# Swapping residues in a minibinder against an Enterobacterales morphogenetic protein

The target was a morphogenetic protein from Enterobacterales, possibly a single domain of it.

Target sequence: MKERGMIFNEYQVRALLDGSMTQVRRPIKWRQTRATEIAERDDGSMWPWSEDAEHVCDYWHPCPFGAVGDVIYVRESFSRLDSFNFFDPAVPHEVPDFWYWADGDPEWGDWTRPQSGAVMPRAASRITLEITGIRVEKLQTANESDLLNDLGDMLEHCETVAGRAFNHAEHYAIAGVPVGLCPEMHGFKAWWDKTNGAGSFDSNPWVWVIEFKVVPNVQDNPA

Starting binder, 63 residues: GAMTKEDQIAWTREVAKRASPEVRAQLEELIRELEGADDEDEALELSKAKRKVLRDNQRRKQQ

Co-folded model of the target and the binder:
Amino acid sequence: MKERGMIFNEYQVRALLDGSMTQVRRPIKWRQTRATEIAERDDGSMWPWSEDAEHVCDYWHPCPFGAVGDVIYVRESFSRLDSFNFFDPAVPHEVPDFWYWADGDPEWGDWTRPQSGAVMPRAASRITLEITGIRVEKLQTANESDLLNDLGDMLEHCETVAGRAFNHAEHYAIAGVPVGLCPEMHGFKAWWDKTNGAGSFDSNPWVWVIEFKVVPNVQDNPA
Amino acid sequence: GAMTKEDQIAWTREVAKRASPEVRAQLEELIRELEGADDEDEALELSKAKRKVLRDNQRRKQQ
Repeated sequence: MKERGMIFNEYQVRALLDGSMTQVRRPIKWRQTRATEIAERDDGSMWPWSEDAEHVCDYWHPCPFGAVGDVIYVRESFSRLDSFNFFDPAVPHEVPDFWYWADGDPEWGDWTRPQSGAVMPRAASRITLEITGIRVEKLQTANESDLLNDLGDMLEHCETVAGRAFNHAEHYAIAGVPVGLCPEMHGFKAWWDKTNGAGSFDSNPWVWVIEFKVVPNVQDNPA
Repeated sequence: GAMTKEDQIAWTREVAKRASPEVRAQLEELIRELEGADDEDEALELSKAKRKVLRDNQRRKQQ
């Protein structure tokens, strides 16, 4: 069992916490892999492949995020506690070291500015996932509902690219103007392209689909 | 932050300006429901469901 960090934004973290997110999609980074193509394995599944230059045989490239049974610790936006008022009744009995911005604005304490999950230490991670499945698919092969679950609650947030694109497309759809993709998928496409590069959604790229379940945070092996 | 009840009302008014009379009447009713709601979360869920029905109806008309 190996343990790796993965970054989730606050909208996705909320979906992990409420149990609605059970899979995530990440593009295959062709510039970061020695795989030359996606090929079909003996069991019929598609997987990143190259010819092993030394032995002239198949090499099936492992998923950079892990394997089934491996653990992911979730890295999210967080802050550290600078100070607090001992007499403020909002301060909890046991004072936490970290604030997680997926939980909203704190009602107490002086916290550092939000820090990116990229710099989150393992000890600060509160959500642990066990990988239950890994596959490779073309992005647009997925059910729309599965793609939309990658967004967490972004569509409900007008400050996000996804929320703005959804609301704009919904406006025209309700007015009876043909919009092509359903409004929710306009939100997904806008977010996907913002995150992964302009034109990425329309290129219908190969992606890792990582299935998982939330498991108890492992306290025996803090980072 | 999350779209508030007031944000939904404002958005609904803008959509109603461009909608057919039938759809506009339904959106105006939605505005009244939002304005009268005590539970913001319940009101926002109802709004989302009603909007989905309206746009699905328009999509069916486009065949």

The target site ran from a polar patch (E156, H157, C158, E159), across a helix bearing N167, E170, H171, A173 and I174, to G176, P178 and P183. Throughout, residues numbered above 63 are the target's and the rest are the binder's.

The binder's N-terminal loop initially made backbone hydrogen bonds to the polar patch. Its first helix laid W11, V15 and R18 against the target helix, and its third contributed K48, R51, R55, Q58 and Q62.

A script chose the swaps, building each variant on the best design so far, called the parent. All structures and outcomes here were computed, and none was measured in the laboratory.

## 1. A2R and R55Y

The modelled interface improved greatly, and this variant became the parent. In the binder's N-terminal loop, A2 had offered only a backbone hydrogen bond to H157, whereas R2 lay against E156 and paired with its negative charge. On the third helix, Y55 gave up the arginine's salt bridges to E170 and E184 and its contact with I174, but stayed against A173 and P183, a nonpolar surface suited to a ring. G1, W11 and Q58 also gained hydrogen bonds to the target backbone. The gain could not be divided between the swaps.

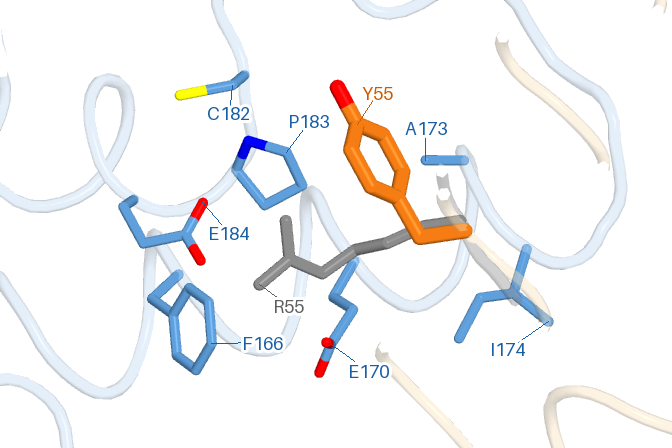
R55Y near target E170, A173, P183 and E184, with the old side chain gray, the new one orange and target residues blue. These views use one predicted model apiece and draw its polar contacts as dashes; the text goes by what most predictions agree on, which may be fewer bonds.

## 2. V23S and L54V

This pair made a far poorer predicted binder. In the parent, L54 on the third helix rested on target I174, which V23 on the second only grazed. The variant could not be placed reliably, though a shorter side chain at 54 may have left I174 less covered.

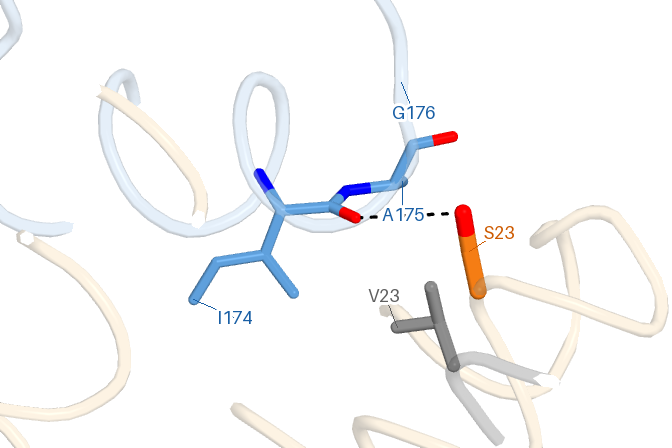
V23S beside target I174, A175 and G176.

## 3. R51L and L54Y

Predicted binding diminished sharply, and no dependable complex emerged. Both third-helix residues had touched target I174, and R51 had also formed a hydrogen bond to N167 and a salt bridge to E170. Leucine could supply neither polar link, and tyrosine may have crowded I174.

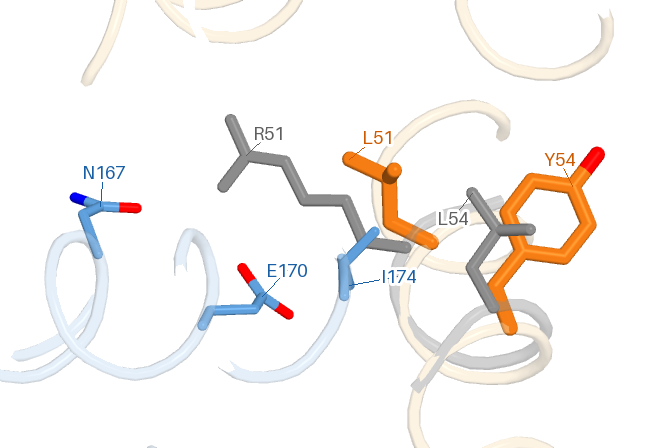
R51L and L54Y overlaid on the parent's pose, with target N167, E170 and I174.

## 4. G1R and V15W

The variant was far inferior by the score. The binder's G1 had bonded through its backbone to C158 and E159, while V15 on the first helix fitted against H171 and I174. The new arrangement was uncertain; either lost flexibility at the terminus or tryptophan's bulk could have been responsible.

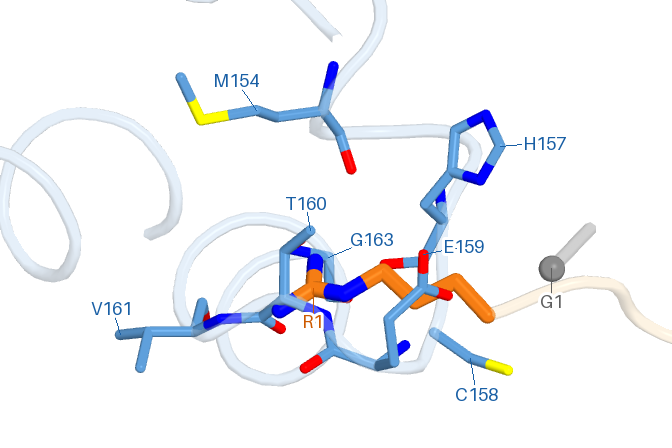
G1R overlaid on the parent's pose, near target H157, C158 and E159.

## 5. R18Y

The modelled interface deteriorated badly. R18, on the first helix, had lain along target H171 and Y172, hydrogen-bonding to both. With tyrosine the binder had no clear placement, perhaps because a large, rigid ring fitted poorly beside those two rings.

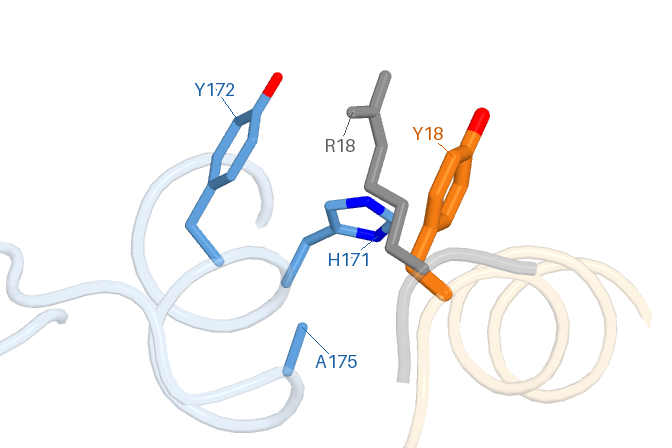
R18Y next to target H171, Y172 and A175.

## 6. R51L

On its own, this swap was predicted to diminish binding severely, and it left the pose unresolved. Leucine retained nonpolar bulk but could not reproduce arginine's bonds to N167 and E170, which suggested that they mattered. R51L alone was therefore enough for a loss like that of variant 3.

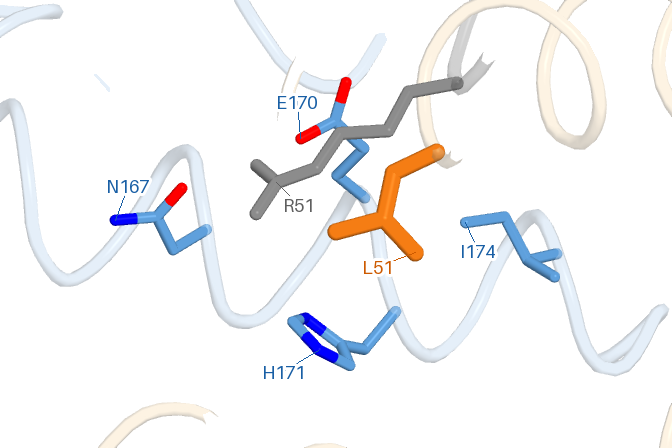
R51L among target N167, E170, H171 and I174.

## 7. R51L and Y55W

The result was a much poorer predicted binder, with no trustworthy pose. R51's polar links were again removed, while the ring facing target A173 and P183 grew larger. Tryptophan did not rescue R51L, but its own effect could not be judged.

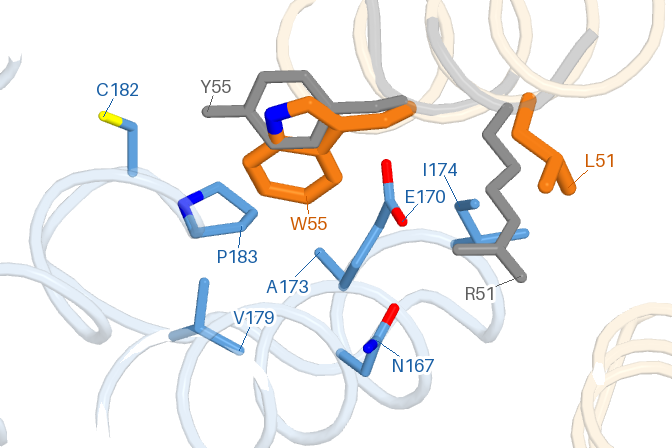
Y55W and R51L overlaid on the parent's pose, with target N167, E170, A173 and P183.

## 8. E14H

By the score, this variant was greatly inferior, and its position on the target was unclear. E14, on the first helix, had only brushed target H171, so the contacts did not explain the loss.

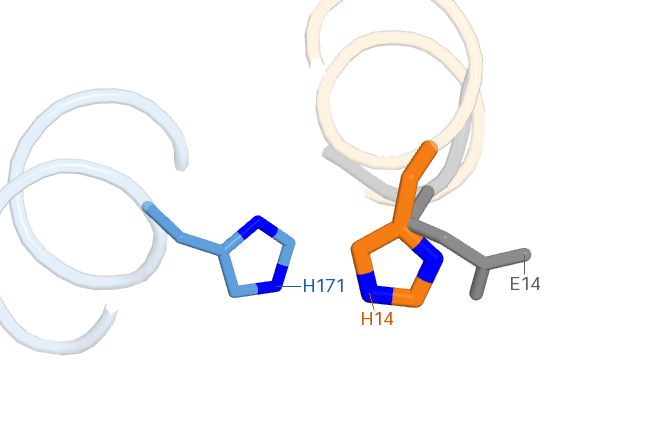
E14H beside target H171.

## 9. R18D

This swap was predicted to boost binding and was carried forward. D18 kept a hydrogen bond to target H171 but gave up the arginine's packing and its bond to Y172. In the binder's loop, R2 and M3 gained backbone bonds to H157 and E156, while G1's bond to C158 and R2's packing on E156 disappeared. A short carboxylate may suit the histidine better than a long cation or a tyrosine ring does.

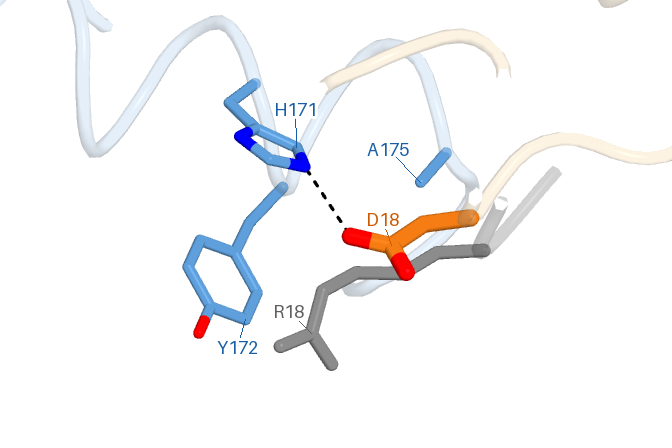
R18D with target H171, Y172 and A175.

## 10. L27V and R51I

The modelled interface deteriorated greatly, and the binder shifted. I51 still touched target I174 but lost N167 and E170. On the second helix, L27's marginal contact with I174 gave way to no consistent contact. W11 also lost its bond to N167 and its packing on E170, picking up H168 instead. The loss of arginine's polar links was a likely cause, although L27V was not tested separately.

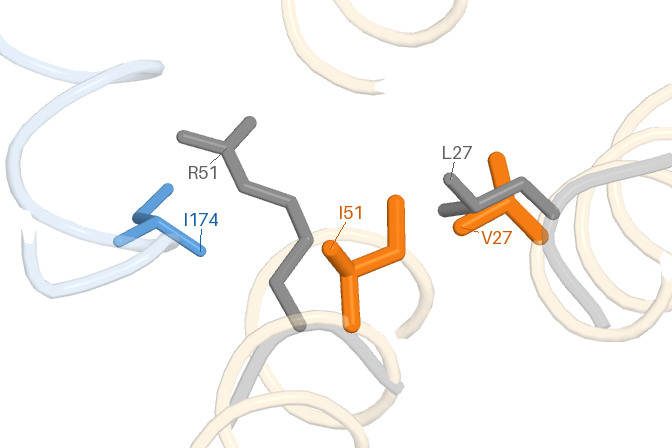
R51I and L27V near target I174, with the parent overlaid on the new pose.

## 11. K48G and Q58I

These third-helix swaps gave a far poorer predicted binder that could not be positioned with confidence. K48 had formed a salt bridge with target E156, and Q58 had leaned on I174 and bonded to its backbone. Neither new side chain could make such polar links, and glycine may also have loosened the helix.

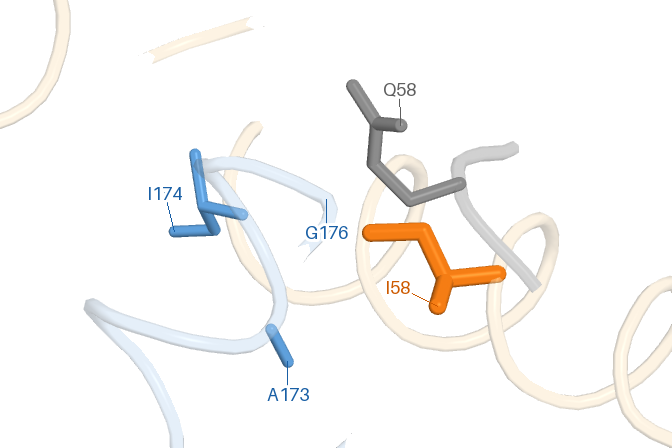
Q58I near target A173, I174 and G176.

## 12. R2H and Q58Y

Predicted binding fell steeply, with no settled pose. Histidine, shorter and mostly neutral, was probably a weak substitute in R2's salt bridge to target E156. Tyrosine may also have been unable to copy Q58's bond to the I174 backbone.

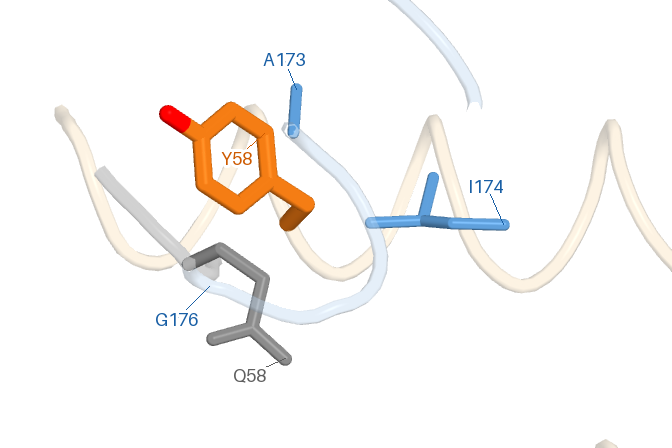
Q58Y beside target A173, I174 and G176.

## 13. W11T and Q58T

This variant proved far inferior by the score and yielded no reliable structure of the complex. W11, on the first helix, had spanned target N167, E170 and H171 and bonded to the N167 backbone. Threonine was probably too small to cover that surface, and at 58 it may have fallen short of I174.

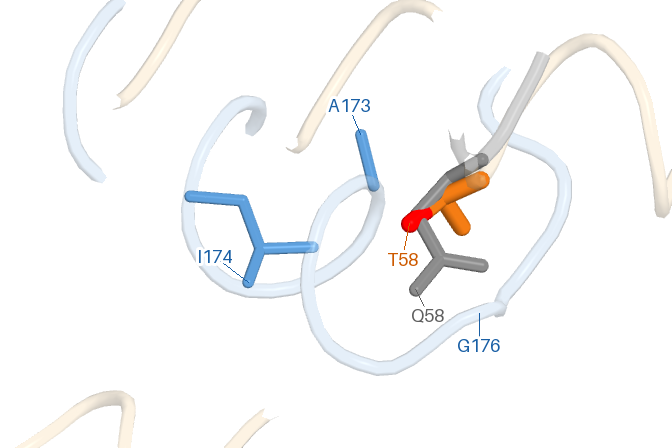
Q58T with target A173, I174 and G176.

## 14. E14N and L44F

The pair made a better predicted binder, which became the parent. On the third helix, L44 had scarcely reached target E156, whereas F44 lay against it. N14, like E14, only skimmed H171. In the binder's loop, G1 regained its bond to C158 and M3 met N167, while the backbone bonds of R2 and M3 were lost. The larger ring plausibly helped by covering E156's aliphatic stem, but neither swap was tried alone.

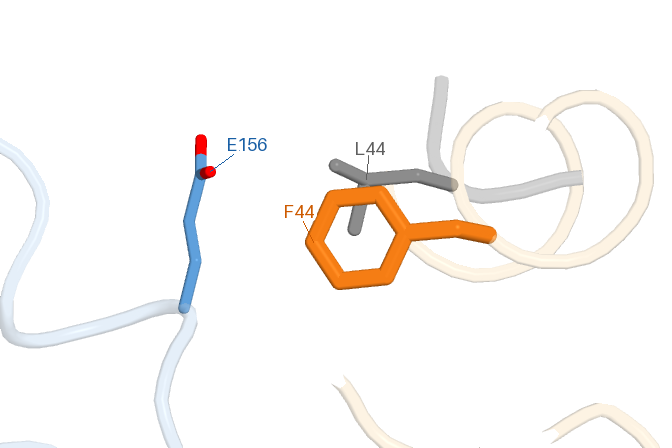
L44F beside target E156.

## 15. V15H and F44H

The modelled interface deteriorated severely, leaving the binding geometry in doubt. V15 had nestled against target H171 and I174, and F44 against E156. Histidine brought polarity to both packing positions and may have been too bulky at 15.

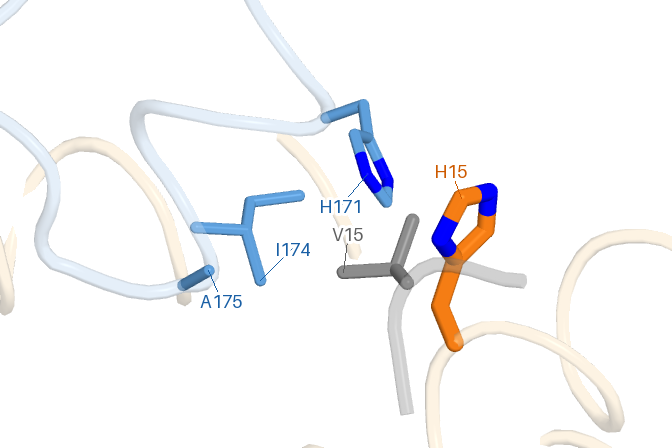
V15H near target H171, I174 and A175.

## 16. R51H

The swap was predicted to diminish binding greatly. H51 still touched target E170 and I174 and hydrogen-bonded to E170, but the salt bridge and the bond to N167 were gone. M3 and W11 also lost links to N167, and G1 its bond to C158. Together with the leucine and isoleucine results, this suggested that position 51 needed arginine's charge and reach.

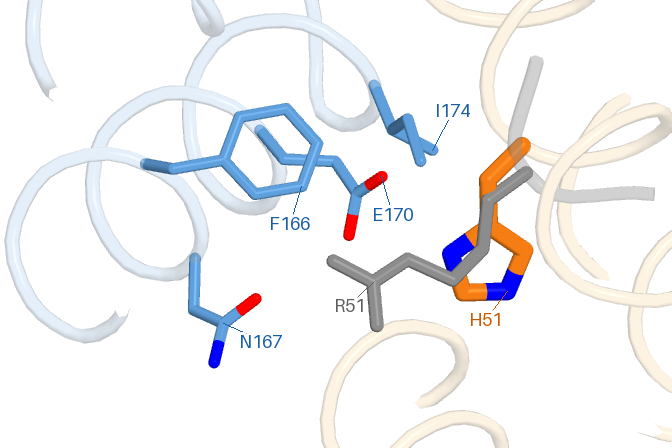
R51H among target F166, N167, E170 and I174.

## 17. R2Y and V15R

A much poorer predicted binder resulted, with no convincing placement. Tyrosine removed the charge that had paired with target E156, and arginine put a long, charged chain where valine had fitted against H171 and I174. Either could have caused the loss.

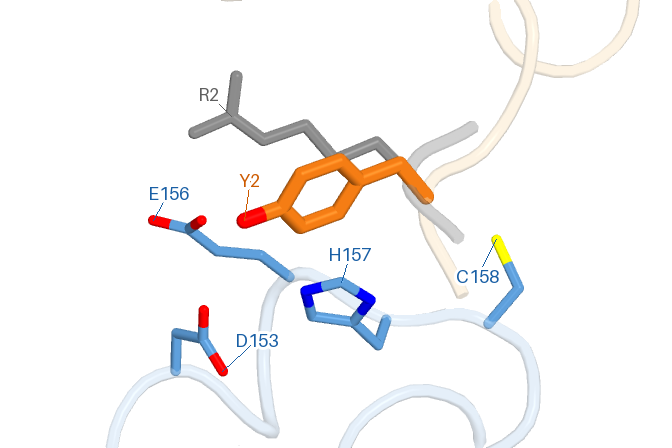
R2Y overlaid on the parent's pose, near target D153, E156, H157 and C158.

## 18. R2T

The variant was far inferior to its parent by the score. T2 still touched target E156 but formed no salt bridge, and M3 lost contact with N167. This lone swap suggested that charge pairing at position 2 mattered more than simple contact.

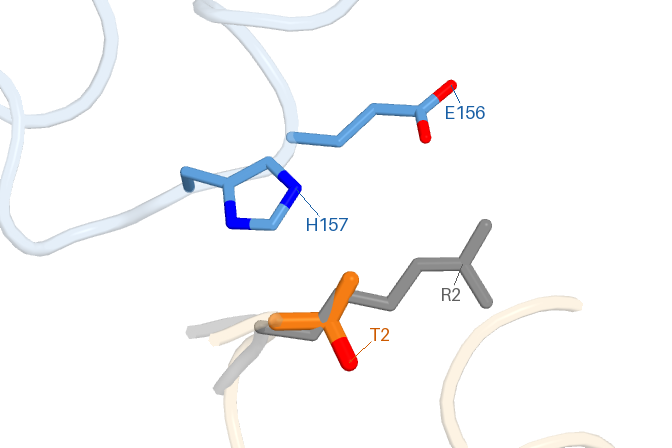
R2T beside target E156 and H157.

## The final design and what the target wants

Variant 14 was the best overall, carrying A2R, E14N, R18D, L44F and R55Y. It was a far better predicted binder than the starting design, and its interface was modelled with confidence.

Final sequence: GRMTKEDQIAWTRNVAKDASPEVRAQLEELIRELEGADDEDEAFELSKAKRKVLYDNQRRKQQ

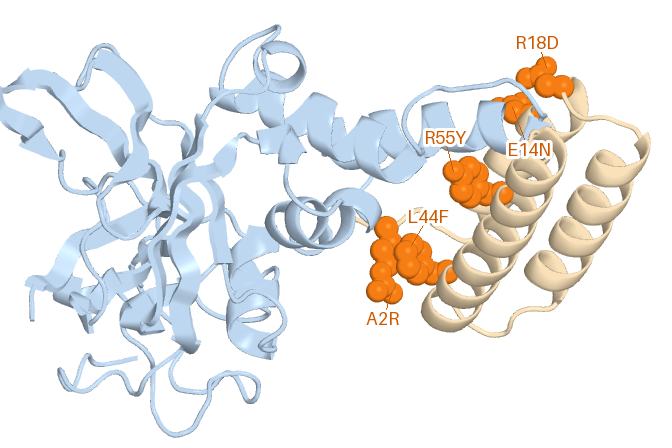
The final complex, with the target pale blue, the binder pale orange and side chains that differ from the start as orange spheres.

The predictions favored arginine at binder positions 2 and 51, the first pairing with target E156 and the second with E170 and N167. Single swaps supported both, as well as a short acidic residue at 18 facing H171. Aromatic rings at 55, over A173 and P183, and at 44, against E156, appeared in superior variants, though only alongside other swaps.

The rest of the modelled interface rested on a broad W11 across the target helix, nonpolar V15, L27 and L54 with Q58 around I174, a positive K48 near E156, and hydrogen bonds from G1 to C158 and E159 and from Q62 to G176. Where these positions were changed, it was always in paired swaps, so their individual needs remained less certain.

The predictions disfavored uncharged replacements at 2 or 51, tyrosine at 18 and histidine at 14. They also went against combinations that put large or polar side chains at 15, shrank W11, or replaced L54 or Q58.